Computational notebook: redesigning a nanobody against TPD1 protein homolog 1-like

The target is TPD1 protein homolog 1-like, from Pentapetalae.

Target sequence: MNRIGGECSKDDVAIYQGPTEPLPDGVPTYTVQILNVCASDCSISDIHVSCGWFSSARLVNPSVFRRIYYDDCLVNDGNALGPGDGISFQYANSFPYPLSVSAVSC

Starting nanobody, numbered sequentially from its first residue: QVQLVESGGGLVQPGGSLRLSCVASGFLNDSAILNWFRQAPGKEREFVAGVSLLLPITYYADSVKGRFTVSRDDAKNTVYLQMNSLKPEDTGVYYCKRSSLNGPDSLWGQGTQVTVSS

A model of the two together, with the target as the first chain:
């Protein structure tokens, strides 16, 4: 963690993903949580996630998580997450997408 | 209405251990996050560790990784913070906070004092 001058960084946003109970037809599902784990009192907004061609057989609330371009997904409609706060969604796909934080604003 | 009550704080020497409890009145739903924060005098609150009730995951600030462990006992509506290898810089008031995933609601407990001193 490199916190010079009180700035946040993309390392202050954590993404956790785990498999959850498949749909009744057997399509796998995954639960994603994206959390602000900044140790200081930092609010983090405009969180973007590298997500490839993210799509889901189960509707994901677009205000929570949506793909805006290839490999660019927007978290929380760009709204800030305070320290320790987060969002969650579930998606359905044959494989879990690799998700990583690509950009944030402090 | 949910209330959070922290307990288990006290005075401990460096290298010692404490276990904090956060008891929730009323059941926490599976969209809840319970986080521990701490605040030293004259400083802002800082995130320490937490647990999501939706996934069986725990997460930690870098400064406490490997030393602190969060666990839960759903039968008692309680989340614990086990603090090992305590250092003077861990001194402060420890708060538990409940947040709702995907929502603006949050609720703070009253805090419990932890002092790490010779």
């Amino acid at each position: 963690m490199n916190r010079i001058g009180g700035e946040c960084s993309k390392d202050d946003v954590a993404i956790y993903q785990g498999p959850t109970e498949p749909l009744p037809d057997g399509v796998p599902t995954y639960t994603v949580q994206i959390l602000n784990v900044c140790a200081s009192d930092c609010s983090i907004s405009d969180i973007h996630v590298s997500c490839g061609w993210f799509s889901s057989a189960r509707l994901v609330n677009p205000s929570v998580f949506r793909r805006i371009y290839y490999d660019d997904c927007l978290v929380n409609d760009g709204n800030a997450l305070g320290p320790g706060d987060g969002i969650s969604f579930q998606y359905a796909n044959s494989f879990p997408y690799p998700l990583s934080v690509s950009a944030v604003s402090c | 209405q949910v209330q959070l009550v922290e307990s288990g704080g006290g005075l401990v020497q460096p290298g010692g251990s404490l276990r904090l409890s956060c008891v929730a009145s009323g059941f926490l739903n599976d969209s809840a996050i319970l986080n521990w924060f701490r605040q030293a005098p004259g400083k802002e609150r800082e995130f320490v560790a937490g647990v999501s009730l939706l996934l069986p995951i725990t997460y930690y600030a870098d400064s406490v990784k490997g030393r602190f462990t969060v666990s839960r006992d759903d039968a008692k509506n309680t989340v614990y913070l086990q603090m090992n290898s305590l250092k003077p810089e861990d001194t402060g008031v420890y708060y538990c906070k409940r947040s709702s995933l995907n929502g603006p609601d949050s609720l703070w407990g009253q805090g419990t004092q932890v002092t790490v001193s010779s």

Nothing here has been tested at the bench: the structures and every effect on binding are computed by a model.

1. The first mutant is S52N/L55Y/N102Q, with two substitutions in the binder's CDR2 and one in CDR3. The complex formed by the target and the binder bearing S52N/L55Y/N102Q is likely looser than with the current lead, which remains the starting design. In that lead, S52 hydrogen-bonds to target Q33, L55 lies against T31 and Q33, and N102 touches V64, I87 and S88 while bonding to the backbones of G86 and S88. In the mutant, N52 only grazes Q33, Y55 keeps T31 alone, and Q102 has no steady contact. The binder also shifts on the target. The longer Q102 side chain may fit poorly where N102 sat, but the three substitutions cannot be separated.

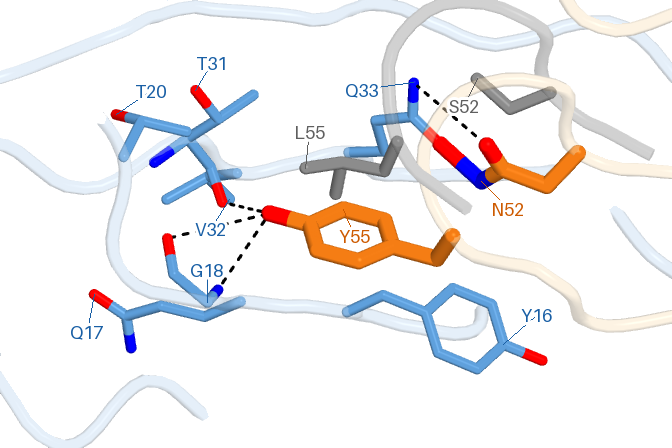
Close-up of S52N and L55Y near target residues T31 and Q33, with the old side chains gray, the new ones orange and the target's residues blue. Dashes in these pictures mark polar contacts in a single prediction; only those that persist from model to model count as bonds in the text.

2. The next mutant, L55P/T58D/Y59V, changes three CDR2 residues. Applied to the current lead, L55P/T58D/Y59V strongly disfavors binding, by prediction, and the lead stays as it was. Before the change, L55 rests on target T31 and Q33, Y59 covers L35 and V37, and T58 has no steady contact. The model gives no trustworthy placement for the mutant, so its new contacts cannot be read. One plausible reason is lost hydrophobic surface, since proline and valine are smaller than the leucine and tyrosine they replace; the share due to each substitution is unknown.

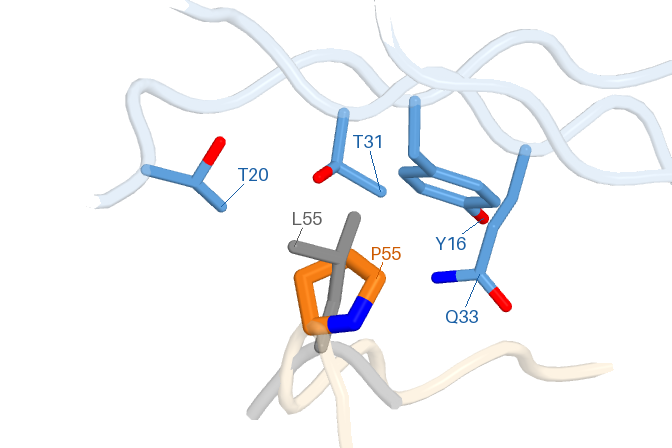
Close-up of L55P, laid onto the earlier design's pose, near target residues Y16, T31 and Q33.

3. Mutant Y59L/L101G/N102I alters one CDR2 position and two neighbors in CDR3. For this binder, Y59L/L101G/N102I is predicted to hinder binding severely, and it is set aside. In the current lead, Y59 packs against target L35 and V37, L101 against G86, I87 and S88, and N102 combines contacts to V64, I87 and S88 with hydrogen bonds to the backbones of G86 and S88. Again the mutant's pose is too uncertain to interpret. Glycine has no side chain with which to replace L101's contacts, and isoleucine lacks the polar group of N102, so either loss could contribute.

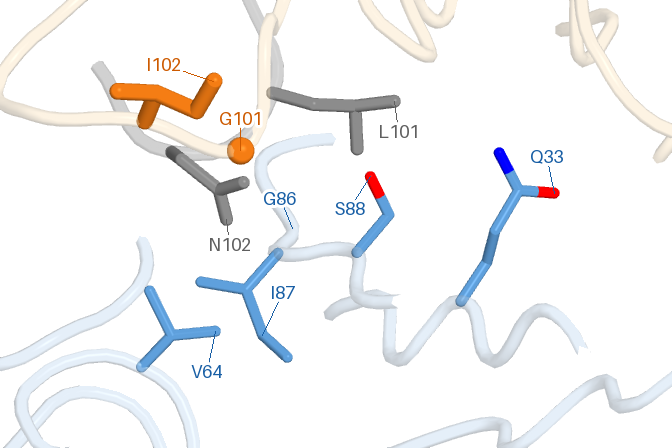
Close-up of L101G and N102I near target residues V64, G86, I87 and S88.

4. Mutant S52Y is a single substitution in CDR2. The S52Y variant's affinity for the target is predicted to decrease, and the current lead is kept. The S52 side chain hydrogen-bonds to target Q33; Y52 gives up that bond and lies against L35 instead. Tyrosine is much larger than serine, and its bulk is probably awkward at this position, even though it finds a hydrophobic neighbor.

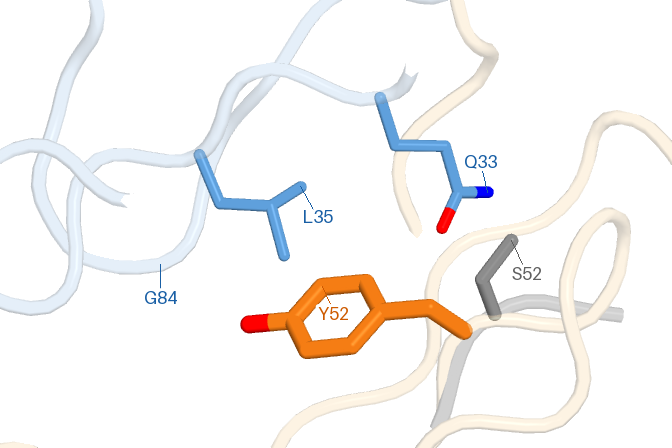
Close-up of S52Y near target residues Q33, L35 and G84.

5. Mutant I57V trims one CDR2 side chain by a single carbon. The complex formed by the target and the binder bearing I57V is likely tighter than with the current lead, so I57V is carried forward. Both I57 and V57 pack on target Y16, and the only listed loss is elsewhere, where N102 no longer touches V64. The contacts therefore do not explain the gain. Perhaps the slightly smaller valine simply sits more comfortably beside the tyrosine ring.

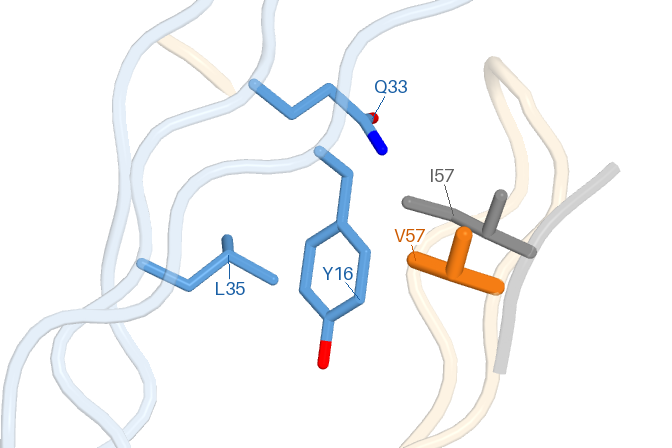
Close-up of I57V near target residues Y16, Q33 and L35.

6. Mutant S100L puts a hydrophobic residue in CDR3. Applied to the current lead, S100L is predicted to be about binding-neutral, and it is not carried forward. S100 makes only marginal contact with target G86, and L100 does no more. Elsewhere, the backbone of L55 gains a hydrogen bond to Q33 and N102 gains packing on S88, without a clear predicted benefit. The neutral result fits a side chain that has little to do with the target before or after the change.

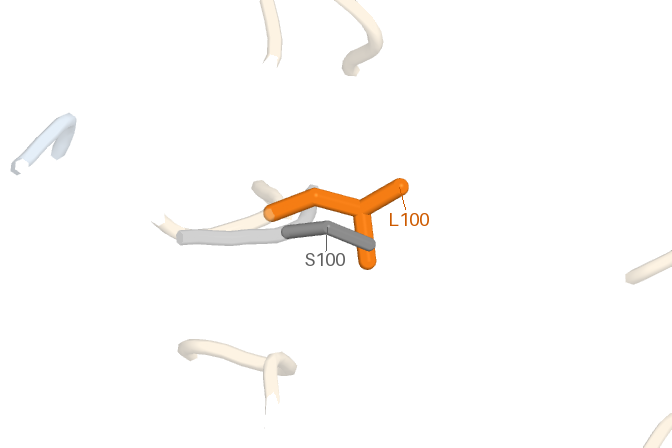
Close-up of S100L, with no target residue close enough to be drawn.

7. Mutant I33V/L54P pairs a trimmed CDR1 residue with a proline in CDR2. For this binder, I33V/L54P is predicted to hinder binding, and the current lead stands. I33 grazes target L35, G84 and G86; V33 keeps only light contact with L35 and G84. L54 packs on T31 and Q33, while P54 merely skims them. F47, in the framework, loses V37 and A39, including a backbone pairing with A39, but gains G84. New hydrogen bonds from the L55 backbone to Q33 and from the Y59 side chain to the G84 backbone do not rescue the prediction. Reduced hydrophobic contact is a likely cause, though the two substitutions are not separated.

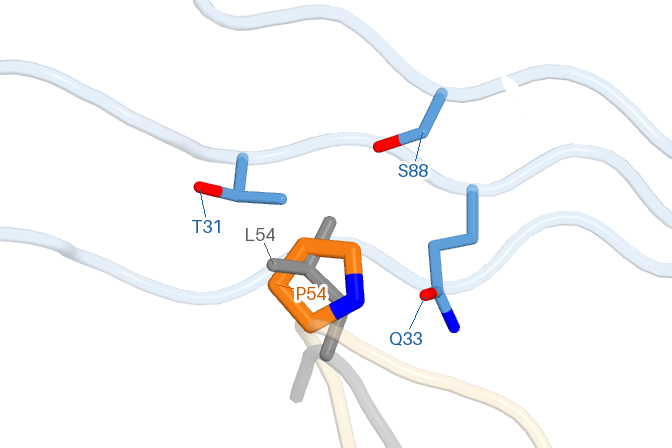
Close-up of L54P near target residues T31, Q33 and S88.

8. Mutant K97F/N102Q changes two CDR3 residues. The K97F/N102Q variant's affinity for the target is predicted to decrease, and neither substitution is kept. K97 forms a salt bridge with target D85, which uncharged F97 cannot make. N102 pairs with the G86 backbone, packs on I87 and hydrogen-bonds to S88; Q102 reaches nothing steadily. The pose shifts: I33 gains Y16, Q33 and L35, while N35 loses its hydrogen bond and packing at G84 and F37 loses P83. The lost charge pairing is a reasonable part of the explanation, but N102Q changes at the same time.

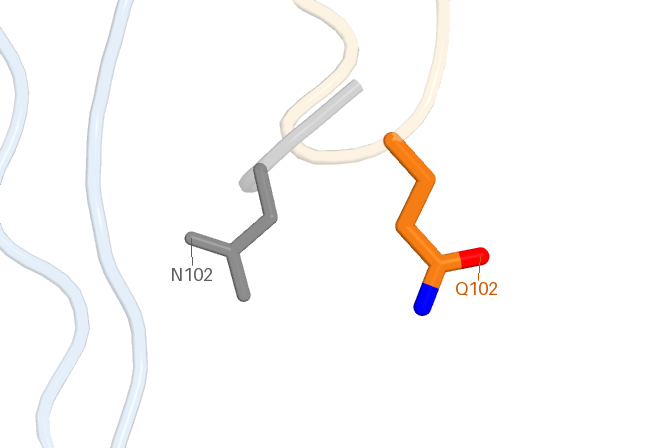
Close-up of N102Q, with the old binder laid onto the new pose and no target residue close enough to be drawn.

9. Mutant T58S removes one methyl group in CDR2. The complex formed by the target and the binder bearing T58S is likely looser than with the current lead, which is retained. T58 only brushes target Y16, and S58 has no steady contact. Elsewhere, L55 loses Q17 and N102 loses a hydrogen bond to S88 but packs on it, while I33 gains L35. These small, mixed changes do not clearly explain the result.

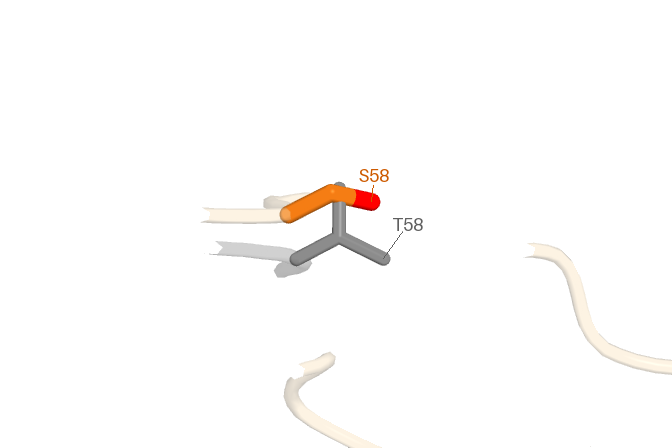
Close-up of T58S, with no target residue close enough to be drawn.

10. Mutant S52P/N102D joins a CDR2 proline to a CDR3 acid. Applied to the current lead, S52P/N102D strongly disfavors binding, by prediction, and is dropped. P52 still packs on target Q33 but loses the hydrogen bond made by S52. D102 retains only slight contact with V64, in place of N102's bonds to G86 and S88 and its packing on I87. F47 also loses V37 and A39, while I33 gains G86 and F37 gains G84. Aspartate is close to asparagine in size but carries a negative charge, which may be what this spot tolerates badly; S52P could also contribute.

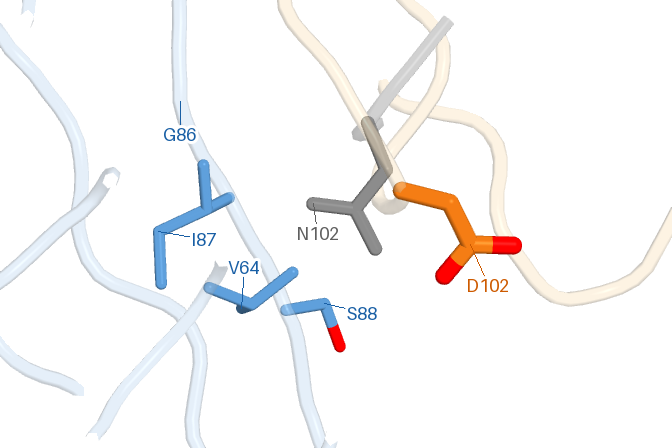
Close-up of N102D near target residues V64, G86, I87 and S88.

11. Mutant L55N places a polar residue in CDR2. For this binder, L55N alone is predicted to hinder binding severely, so L55 stays. In the current lead L55 packs on target Y16, Q17, T31 and Q33; N55 grazes T31 only. The binder shifts, N35 loses packing on G84, and F47 loses its contacts with A39. Leucine's hydrophobic surface appears to matter here, and the smaller, polar asparagine does not replace it.

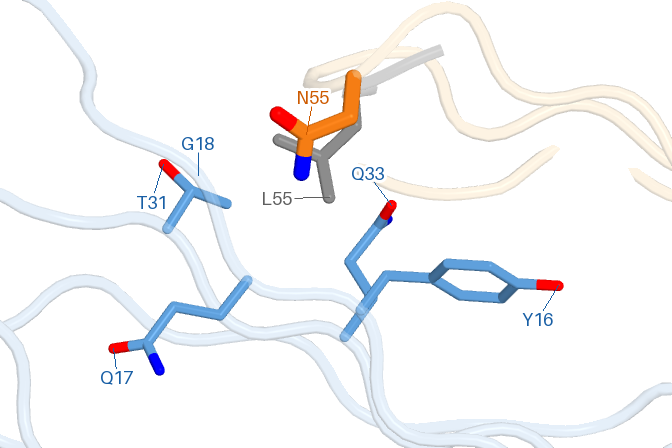
Close-up of L55N near target residues Y16, Q17, G18, T31 and Q33.

12. Mutant S52D/S100Q introduces an acid in CDR2 and an amide in CDR3. The S52D/S100Q variant's affinity for the target is predicted to be about maintained, and the current lead is unchanged. The binder adopts a different pose. S52's hydrogen bond to target Q33 gives way to a hydrogen bond and packing between D52 and S88, while Q100 loses even the faint contact S100 had with G86. One polar contact may compensate for the other, but the altered pose makes this tentative.

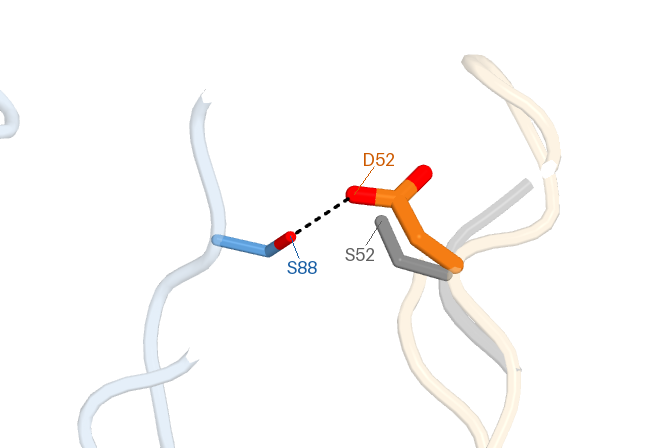
Close-up of S52D near target residue S88, with the old binder laid onto the new pose.

13. Mutant I33L/S100L combines a reshaped CDR1 side chain with a CDR3 leucine. The complex formed by the target and the binder bearing I33L/S100L is likely tighter than with the current lead, and both substitutions are carried forward. I33 only grazes target L35, G84 and G86, whereas L33 packs firmly on L35 and D85. L100 still has just a light touch on G86. F47 gains G84, the L55 backbone bonds to Q33, and N102 packs on S88. Because S100L alone is near neutral on this same lead, I33L probably supplies most of the gain, perhaps through better hydrophobic contact with L35.

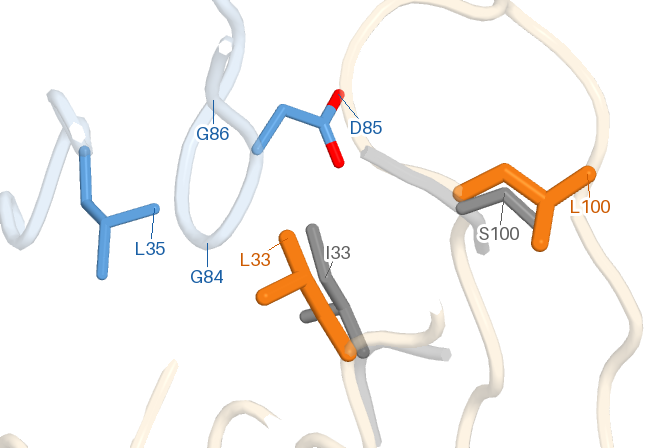
Close-up of I33L and S100L near target residues L35, G84, D85 and G86.

14. Mutant S52A/L100I/L101N changes one CDR2 and two CDR3 residues. Applied to the current lead, S52A/L100I/L101N is predicted to favor binding, and all three substitutions are carried forward. A52 packs on target Q33 without the hydrogen bond of S52. N101 now hydrogen-bonds to Q33 and keeps I87 and S88, though not G86. I100 still only skims G86. N102 regains V64, while L54 loses Q33 and L55 loses G18 and its backbone bond to Q33. The polar N101 may take over the bond to Q33 that S52 gives up, but the gain belongs to the set.

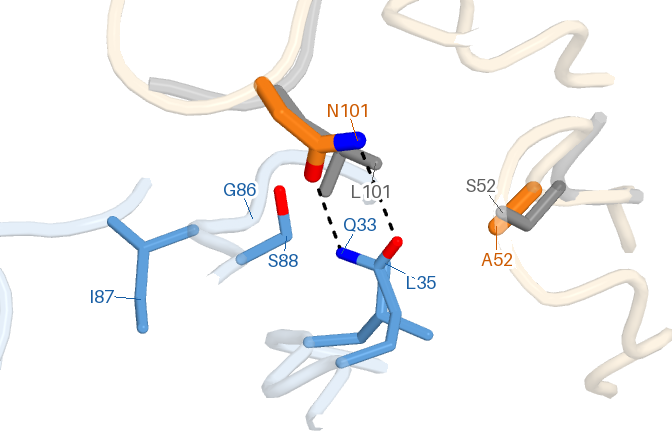
Close-up of S52A and L101N near target residues Q33, L35, G86, I87 and S88.

15. Mutant N102W puts a large aromatic residue in CDR3. For this binder, N102W alone is predicted to hinder binding severely, and N102 is kept. N102 touches target V64 and I87, pairs with the G86 backbone and hydrogen-bonds to the S88 backbone. W102 keeps V64 and nothing else, and N101 loses its hydrogen bond to Q33. Tryptophan is probably too large for this site and cannot replace asparagine's polar contacts.

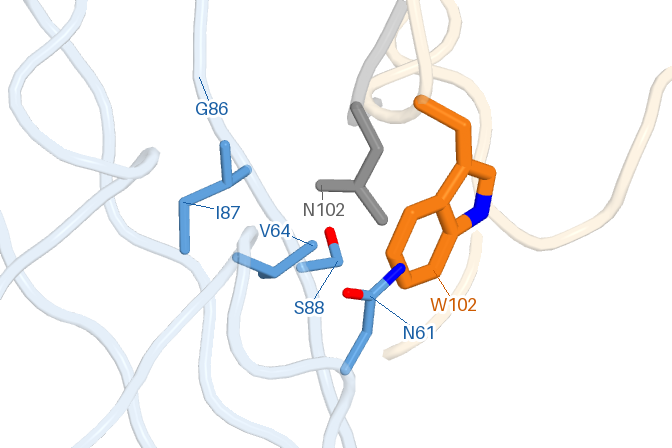
Close-up of N102W near target residues N61, V64, G86, I87 and S88.

16. Mutant L33S/L54Q/Y59W makes CDR1 and CDR2 more polar while enlarging an aromatic residue. The L33S/L54Q/Y59W variant's affinity for the target is predicted to decrease sharply, and the current lead remains. L33's packing on target L35 and D85 becomes a hydrogen bond from S33 to the G84 backbone; L54's contact with T31 becomes a hydrogen bond from Q54 to S88. W59 keeps L35 and V37 and adds G84, and S99 gains D85. F47, however, loses V37, G84 and its backbone pairing with A39. The new polar contacts seem not to repay the lost hydrophobic ones, though no single substitution can be blamed.

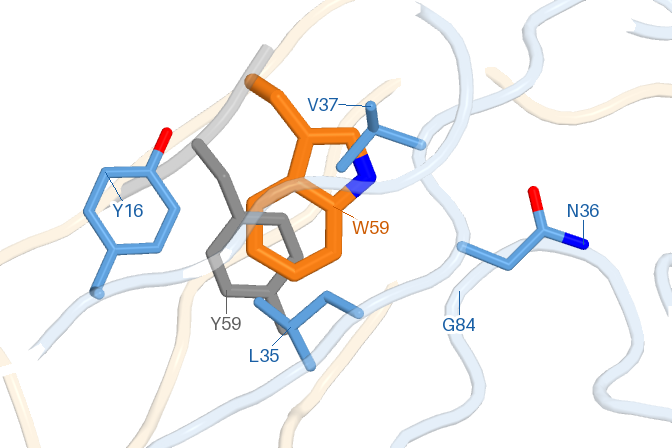
Close-up of Y59W near target residues Y16, L35, V37 and G84.

17. Mutant L54S/Y59W/N101H spans CDR2 and CDR3. The complex formed by the target and the binder bearing L54S/Y59W/N101H is likely far looser than with the current lead, and none of it is kept. S54 trades packing on target T31 for a hydrogen bond to Q33, W59 holds L35 and V37, and H101 keeps I87 but loses Q33 and S88. L33 gains G86 and S99 bonds to D85, yet F47 loses V37 and A39. The larger histidine may suit the site less well than asparagine, but the effects remain combined.

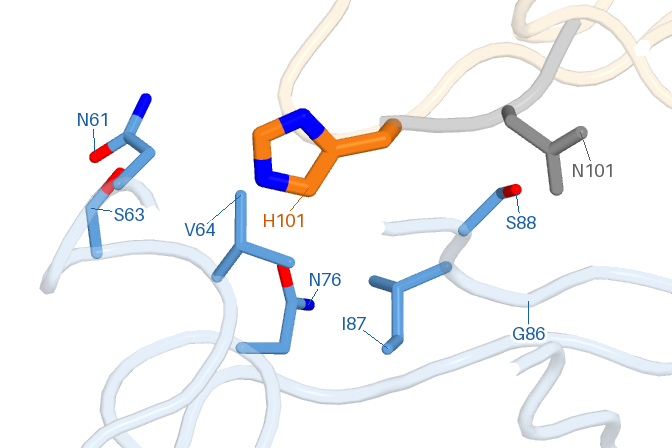
Close-up of N101H near target residues V64, G86, I87 and S88.

The best design overall is the mutant from trial 14, carrying I33L, S52A, I57V, S100I and L101N relative to the start. Its predicted binding is far better than the starting design's, and its modelled interface is confident.

Final nanobody: QVQLVESGGGLVQPGGSLRLSCVASGFLNDSALLNWFRQAPGKEREFVAGVALLLPVTYYADSVKGRFTVSRDDAKNTVYLQMNSLKPEDTGVYYCKRSINNGPDSLWGQGTQVTVSS

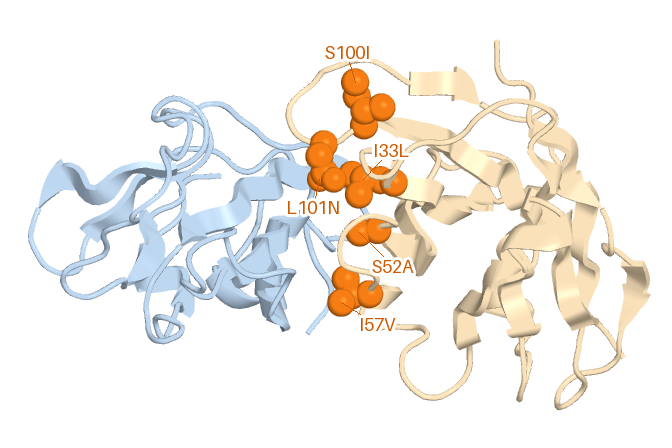
The whole final complex, target pale blue and binder pale orange, with the side chains that differ from the start as orange spheres.

What this target wants, as far as the predictions go, is a hydrophobic CDR1 and CDR2 surface beside a precise polar contact in CDR3. L55 is the clearest hydrophobic requirement, since asparagine alone is heavily disfavored there. Leucine is favored at 33, and leucine at 54 and tyrosine at 59 are best left alone, although their replacements were tried only in combinations. At 57, valine is favored over isoleucine. Position 58 favors threonine over serine, for reasons the contacts leave unclear.

Position 52 favors a small side chain: alanine belongs to the best design, while tyrosine alone is disfavored. Its hydrogen bond to target Q33 seems dispensable when N101 supplies another. N102 is the CDR3 residue to protect, with its bonds to the backbones of G86 and S88. Tryptophan alone is heavily disfavored there, and glutamine, aspartate and isoleucine appear only in losing combinations. Asparagine is a good choice at 101, and K97 is worth keeping opposite the acidic D85, though both lessons rest on combined substitutions. Position 100 matters less. The framework residue F47, never changed here, often loses contacts with V37 and A39 in the weaker mutants, so designs that preserve its place are the safer prediction.